# Designing a minibinder against a bacterial thioesterase

The target is a bacterial thioesterase, or possibly one domain of it.

Target sequence: MFDDAAYHMLYSVFGWTGSSDNENRIAWADVQHTIDYKAEVSAGDILEIEAKLTKIGNKSITIYYEMKNIGNNEVAATLQVISVLFDLQTRESVVISEDLKDLASKHFR

The site spans several strands, with adjoining loops and helices, and offers a mixture of hydrophobic, aromatic and charged side chains. The binder is a 63-residue miniprotein built from strands and a helix.

Starting design: SANFRVRIEVLRIEGGEITARARAEPGGKRLELEFKVRTPDSDGRLKLAFFEAAAELIKALLQ

Computed backbone of the complex, before any changes:
Amino acid sequence: MFDDAAYHMLYSVFGWTGSSDNENRIAWADVQHTIDYKAEVSAGDILEIEAKLTKIGNKSITIYYEMKNIGNNEVAATLQVISVLFDLQTRESVVISEDLKDLASKHFR
Amino acid sequence: SANFRVRIEVLRIEGGEITARARAEPGGKRLELEFKVRTPDSDGRLKLAFFEAAAELIKALLQ
Repeated sequence: MFDDAAYHMLYSVFGWTGSSDNENRIAWADVQHTIDYKAEVSAGDILEIEAKLTKIGNKSITIYYEMKNIGNNEVAATLQVISVLFDLQTRESVVISEDLKDLASKHFR
Repeated sequence: SANFRVRIEVLRIEGGEITARARAEPGGKRLELEFKVRTPDSDGRLKLAFFEAAAELIKALLQ
């Protein structure tokens, strides 16, 4: 569920199609979720979620989300997701190519 | 600064059902999703549902 947000963002940014049996063997896998529940929300509240790329490692990427209640300027929750590029056939992590790193940077400037 | 911004309005919290609307406006284009979470559960599950709704809109925006 919660990893769906990070997955969809990575899928769209990095062009991973998923899906076909043996030909789309590279996939993102979430390896860590850290969520912090900071404030309650009520009916009528307006929340704003911002996502940003905080780190691109050799084989991993970290995306940070902040959920803010804009009516009172309080942070309601935060989420950090660490995802690893993974070869489904070999079941090993894969180095993120320079092309993919450049693509991600363009989307998170 | 963040490239992706999604706004969520909590419309109702009643009897274990939360109704909310998610909206994103990148480049002047507006996308919107109304959704319900039917758990009588905790504030944490509500926030998880909100992050999931943001994912749906981000997916649509990045097509």

Nothing here is measured in a lab: all structures and outcomes are computed predictions. Each round makes substitutions in the working design, the best binder so far, and is compared with it. At the outset, the binder has no reliable placement on the target.

## Round 1: F50->I

Following F50->I in its helix, the binder is predicted to bind about as strongly as before. Neither version settles into a definite position, so the smaller side chain has no contacts to interpret. The starting design stays.

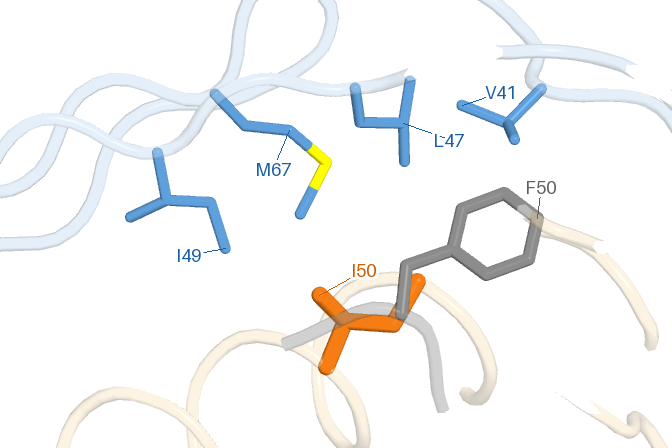
F50->I, with the old side chain in gray, the new one in orange, and target residues V41, L47, I49 and M67 in blue. Here and below, any dashes link polar atoms that lie close in one sampled model; some don't hold up in repeat predictions, and the text doesn't count them.

## Round 2: I13->V and K47->R

I13->V and K47->R are evaluated together, and the predicted effect on binding is neutral. Binder V13, in the first strand, only grazes target A43. On the helix, binder R47 lies against target Y37, V41, M67 and A76 and hydrogen-bonds to the backbone of A39. Like lysine, arginine brings a charge to these largely nonpolar neighbors, which may limit its value. Neither substitution is kept.

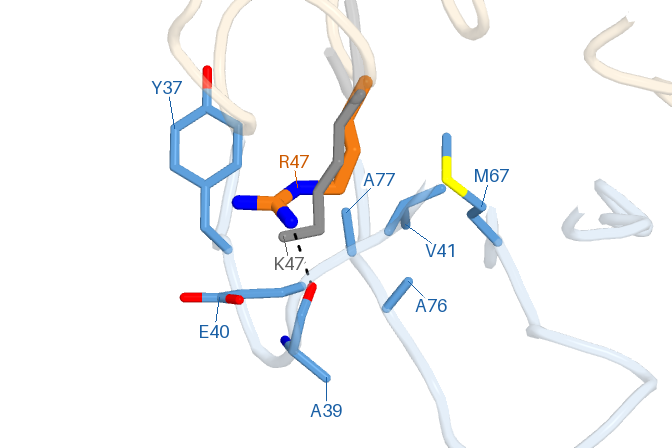
K47->R beside target Y37, A39, V41, M67 and A76.

## Round 3: R7->H and I13->L

The computed verdict on R7->H with I13->L is unchanged binding. Both sit in the first strand, where one removes most of a positive charge and the other reshapes a hydrophobic side chain. The binder's placement remains uncertain, and the pair is dropped.

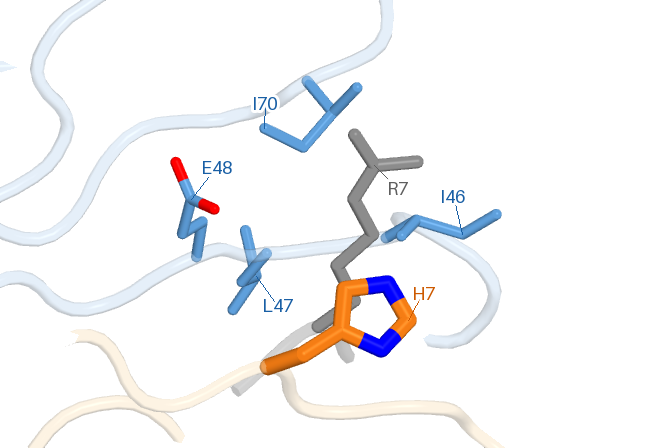
R7->H with target I46, L47, E48 and I70.

## Round 4: K47->I

The K47->I variant, modelled in complex with the target, appears to be a much stronger binder. It now adopts a definite pose, with helix residue I47 nestled among target Y37, V41, M67 and A77. A branched hydrocarbon plausibly suits this pocket because it can be buried without the cost of stripping water from lysine or arginine. This becomes the working design.

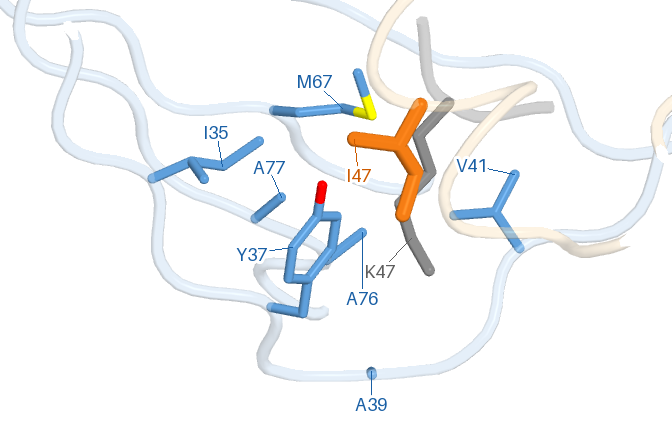
K47->I among target Y37, V41, M67 and A77.

## Round 5: V6->G and A60->Q

Predicted affinity after V6->G and A60->Q is sharply reduced. Binder position 6, in the first strand, keeps its backbone hydrogen bond to target I49, while helix position 60 has no lasting contact in either form. Glycine may loosen the strand that pairs with the target, though its effect is not isolated. New contacts elsewhere, including binder A54 with target Y65, do not rescue the pair.

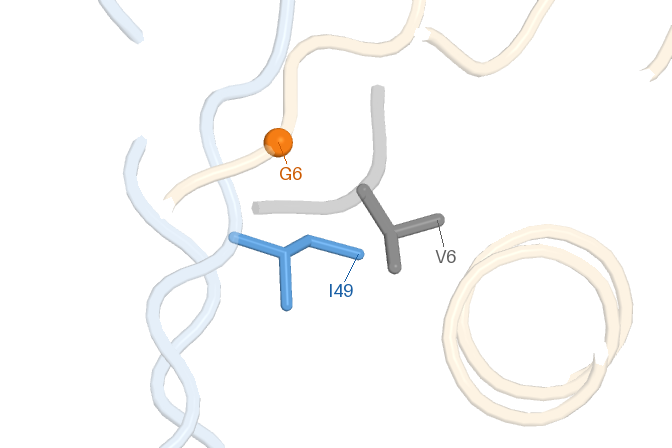
V6->G next to target I49.

## Round 6: P26->Q

Following P26->Q, the binder is expected to bind more weakly. This loop residue goes from brushing target H107 to resting against it, so the contacts do not explain the loss. Proline's rigidity may help hold the loop in shape, and it stays.

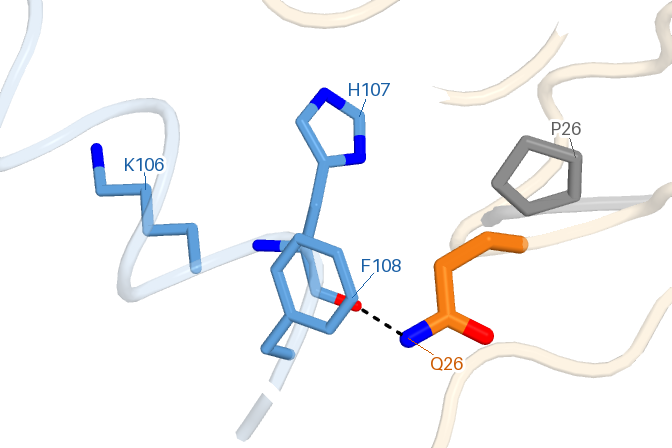
P26->Q near target K106, H107 and F108.

## Round 7: K59->R

K59->R is assessed for its effect on binding, and the computed call is unfavorable. Both side chains form a salt bridge from the helix to target D30, but binder F4 loses its packing against target A51. The bulkier arginine may nudge the interface out of alignment even though the charge is conserved. Lysine is retained.

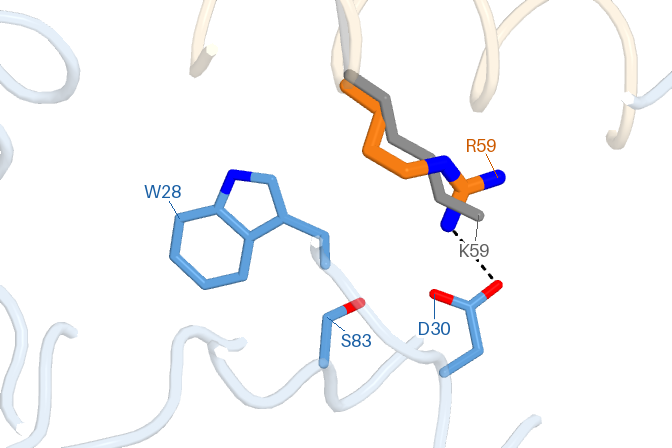
K59->R with target W28, D30 and S83.

## Round 8: R7->W and L31->A

The verdict on R7->W with L31->A is greatly reduced binding in the prediction. Binder R7 lies along target I46 and forms a salt bridge with E48, whereas tryptophan leans on E48 without pairing its charge. Binder position 31, in the third strand, has no persistent target contact before or after. The lost salt bridge is a likely cost, although trimming leucine could also weaken the fold. Both are discarded.

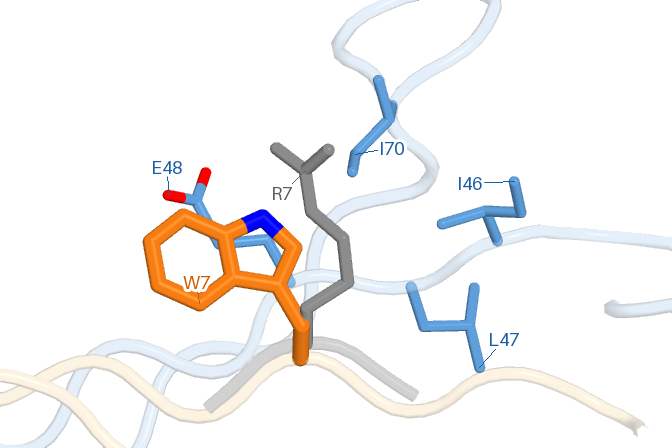
R7->W beside target I46, L47 and E48.

## Round 9: F4->I and A55->R

Modelled with the target, the variant carrying F4->I and A55->R looks like a stronger binder. In the first strand, binder position 4 keeps its backbone hydrogen bond to target A51, while its packing moves from target A51 and F108 to H107 and F108.

On the helix, binder A55 hardly reaches target Y65. Arginine extends across target Y65, L79 and V81 and forms a salt bridge with D30, matching a nonpolar stem and a charged tip to suitable partners. That offers a plausible reason for the gain, but either substitution may contribute. Both enter the working design, despite binder D43 now lying near the like-charged target E40.

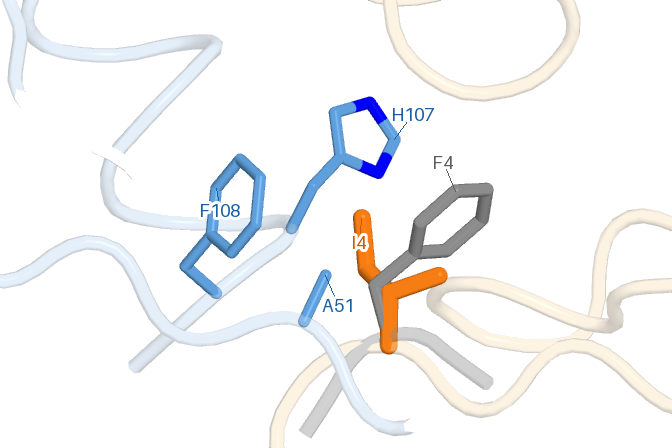
F4->I with target A51, H107 and F108.

## Round 10: L48->F and A54->F

Modelled affinity after L48->F and A54->F is much lower. Binder position 48 trades target F2 for H33 and I35, and position 54 adds target A51 and Y65 to its contact with I49. The pose shifts, and binder D43 loses its hydrogen bond and packing with target V41. Two added rings may be more bulk than the helix can fit against this surface. Neither is kept.

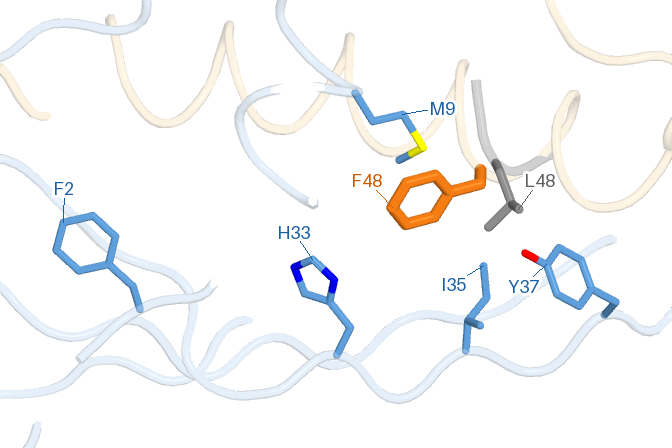
L48->F among target F2, H33 and I35.

## Round 11: V10->L and L62->F

Following V10->L and L62->F, the binder is predicted to bind far more weakly. Its strand position 10 still touches target A43. Near the end of the helix, binder F62 retains target W28 and A104 and adds I61, but the backbone hydrogen bond to W28 disappears. Binder I58 also loses target Y65 and F108, suggesting that the added bulk unseats this end of the helix. The pair is set aside.

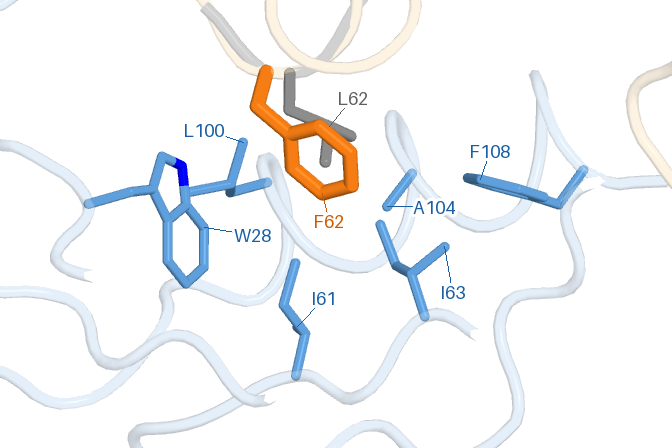
L62->F beside target W28, I61 and A104.

## Round 12: I18->D and F50->Q

I18->D and F50->Q are evaluated together, and the prediction is strongly unfavorable. Beforehand, binder I18 in the second strand skims target A43, and binder F50 rests on target L47. Afterward, the binder cannot be placed reliably. Making both hydrophobic residues polar could damage the interface, the binder's core or both. The working design stands.

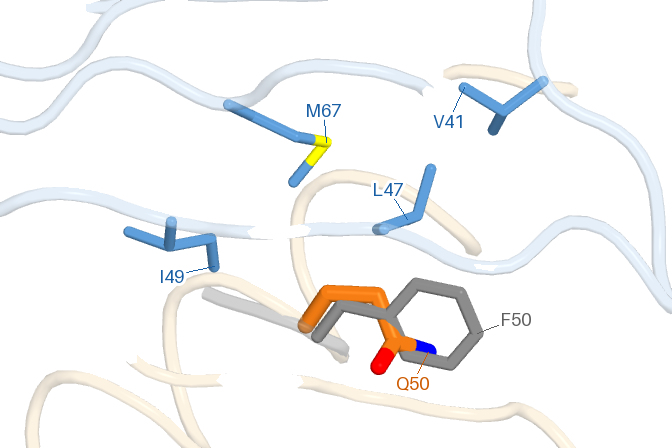
F50->Q with target V41, L47, I49 and M67.

## Round 13: A2->N

The modelled verdict on A2->N is reduced binding. In the binder's opening loop, alanine makes only glancing contact with target F108, while asparagine lies against F108 and R109. Binder N3 gains a hydrogen bond to target E50, but binder I58 loses target Y65. That hydrophobic contact may be worth more than the gains near the chain end. Alanine stays.

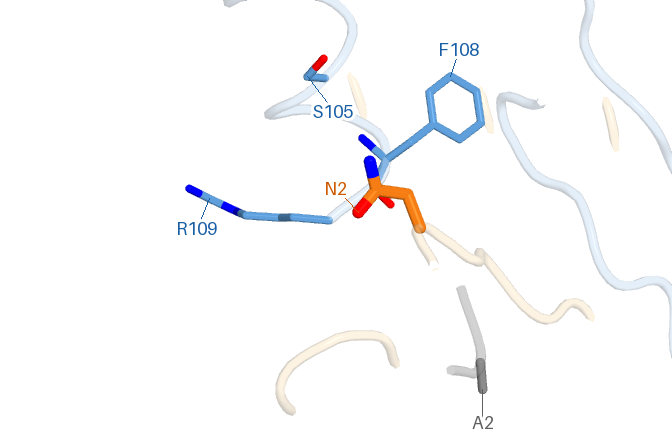
A2->N near target S105, F108 and R109, with the old binder laid onto the new pose.

## Round 14: A49->G and R55->P

The variant with A49->G and R55->P appears far weaker in the modelled complex. Binder position 49 has no consistent target contact either way. Binder position 55 gives up the salt bridge to target D30 and its packing with Y65, L79 and V81, meeting H8 instead as the pose shifts. Glycine and proline both tend to destabilize helices, which probably compounds the loss. Both are rejected.

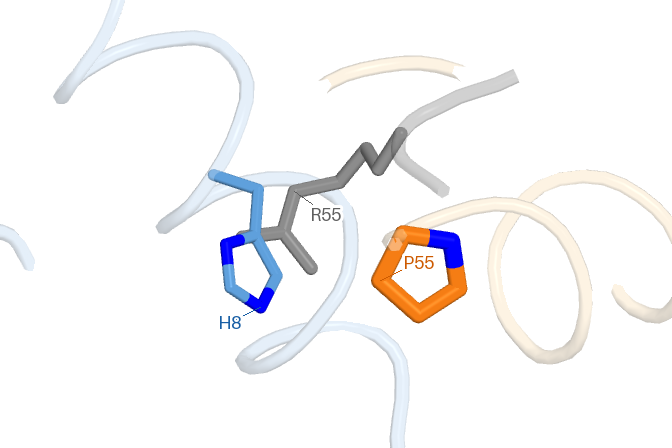
R55->P and target H8, with the old binder superposed on the new pose.

## Round 15: N3->P and R7->L

Expected affinity after N3->P and R7->L is reduced. Binder loop position 3 moves its contact from target K52 to E50. Binder L7 only brushes target I46, L47 and I70 and cannot form the salt bridge to E48. This echoes round 8 and suggests the charge pair matters, although a second substitution clouds both comparisons. Neither change is carried forward.

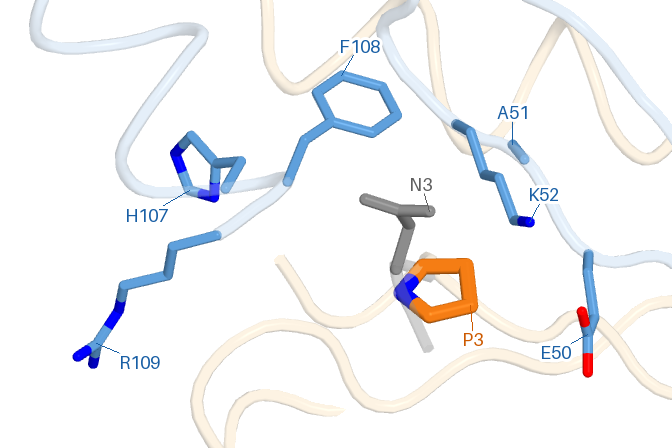
N3->P beside target E50, A51 and K52.

## Round 16: I8->V

Following I8->V, the binder is computed to bind more weakly. Its first strand keeps the backbone hydrogen bond to target L47, but the shorter side chain no longer reaches target I49. Binder I58 also loses target F108. Isoleucine's extra carbon seems to help fill the interface, and it is retained.

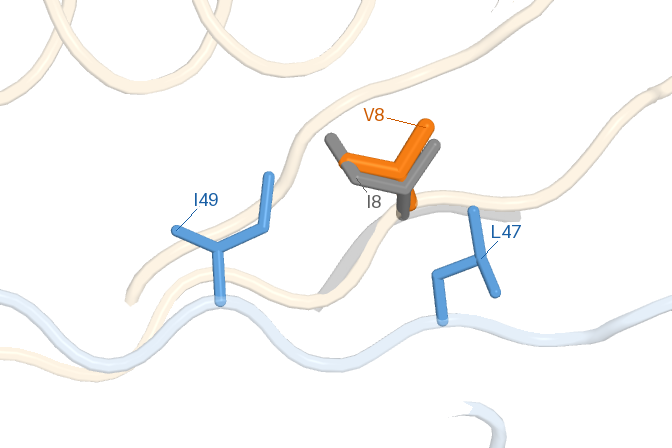
I8->V with target L47 and I49.

## Round 17: G44->L and R55->K

G44->L and R55->K are assessed together, and the predicted effect on binding is favorable. Binder G44 scarcely meets target Y37, whereas leucine sits against it and is also better suited to a helix. Binder K55 keeps the salt bridge to target D30 and the packing with Y65 and L79, giving up V81 and gaining a hydrogen bond to H33.

The like-charge approach of binder D43 to target E40 also disappears. Binder N3 gains a hydrogen bond to target E50, but this occurs in several losing variants too. The credit cannot be divided between the substitutions, and both join the working design.

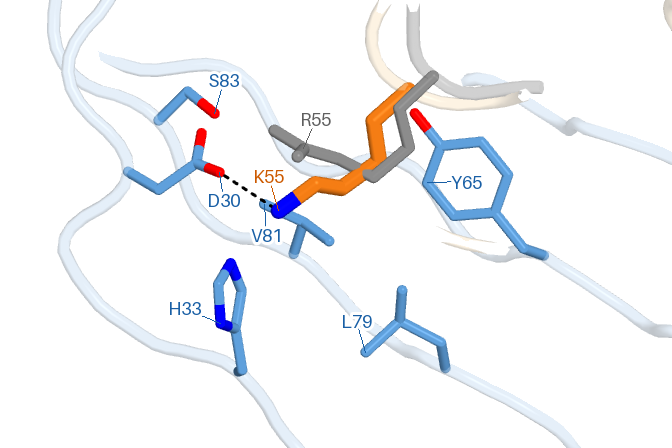
R55->K among target D30, H33, Y65, L79 and V81.

## Round 18: E34->R and L62->M

The computed verdict on E34->R with L62->M is greatly reduced binding. In the third strand, binder position 34 loses its backbone hydrogen bond to target L10 and merely grazes S12. Binder M62 preserves leucine's contacts with target W28 and A104, and binder D43 again approaches target E40. The contacts point toward the charge reversal disturbing the strand, but a cost from methionine cannot be excluded. Neither is kept.

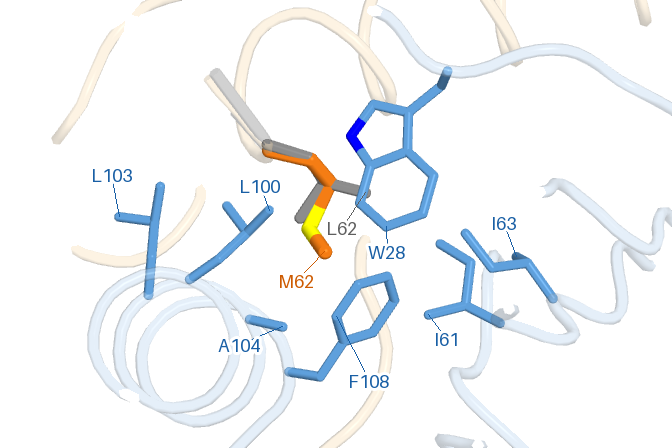
L62->M beside target W28, I61, L100 and A104.

## The resulting design

The best design comes from round 17 and differs from the start by F4->I, G44->L, K47->I and A55->K, the last by way of arginine. Its interface is confidently modelled, and it is predicted to bind far better than the starting design.

Final sequence: SANIRVRIEVLRIEGGEITARARAEPGGKRLELEFKVRTPDSDLRLILAFFEAAKELIKALLQ

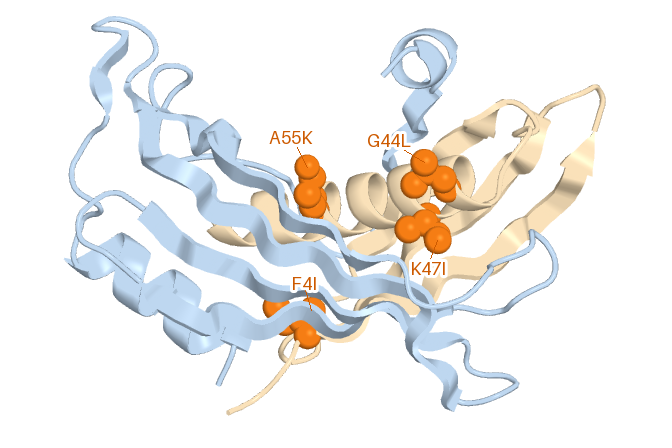
The whole final complex, with the target in pale blue, the binder in pale orange and the side chains that differ from the start as orange spheres.

## What this target wants from a binder

The predictions favor a helix with a closely fitted hydrophobic face. The clearest evidence is for isoleucine at binder position 47, in the pocket formed by target Y37, V41, M67 and A77. Binder L44 adds contact with target Y37, F50 meets target L47, I58 lies against target Y65 and F108, and L62 reaches target W28 and A104. Binder F51 sits among target I35, I49, Y65, M67 and L79, although it is never varied.

They also favor a first strand whose backbone at positions 4, 6 and 8 pairs with target A51, I49 and L47. The best design uses branched, strand-friendly residues there: isoleucine, valine and isoleucine. Positive side chains complement the target's acids, with binder R7 at target E48 and binder K55 and K59 at target D30. At binder position 59, lysine is preferred to arginine.

The predictions argue against a charge at binder position 47, a shorter side chain at 8, and the amide replacements tried at 2 and 26. Paired substitutions suggest, less certainly, avoiding glycine or proline within the binding strand and helix, polar residues at binder positions 18 and 50, added rings at 48, 54 and 62, and arginine at 34. Extra contacts alone are a poor guide, since several variants gain them while predicted binding falls.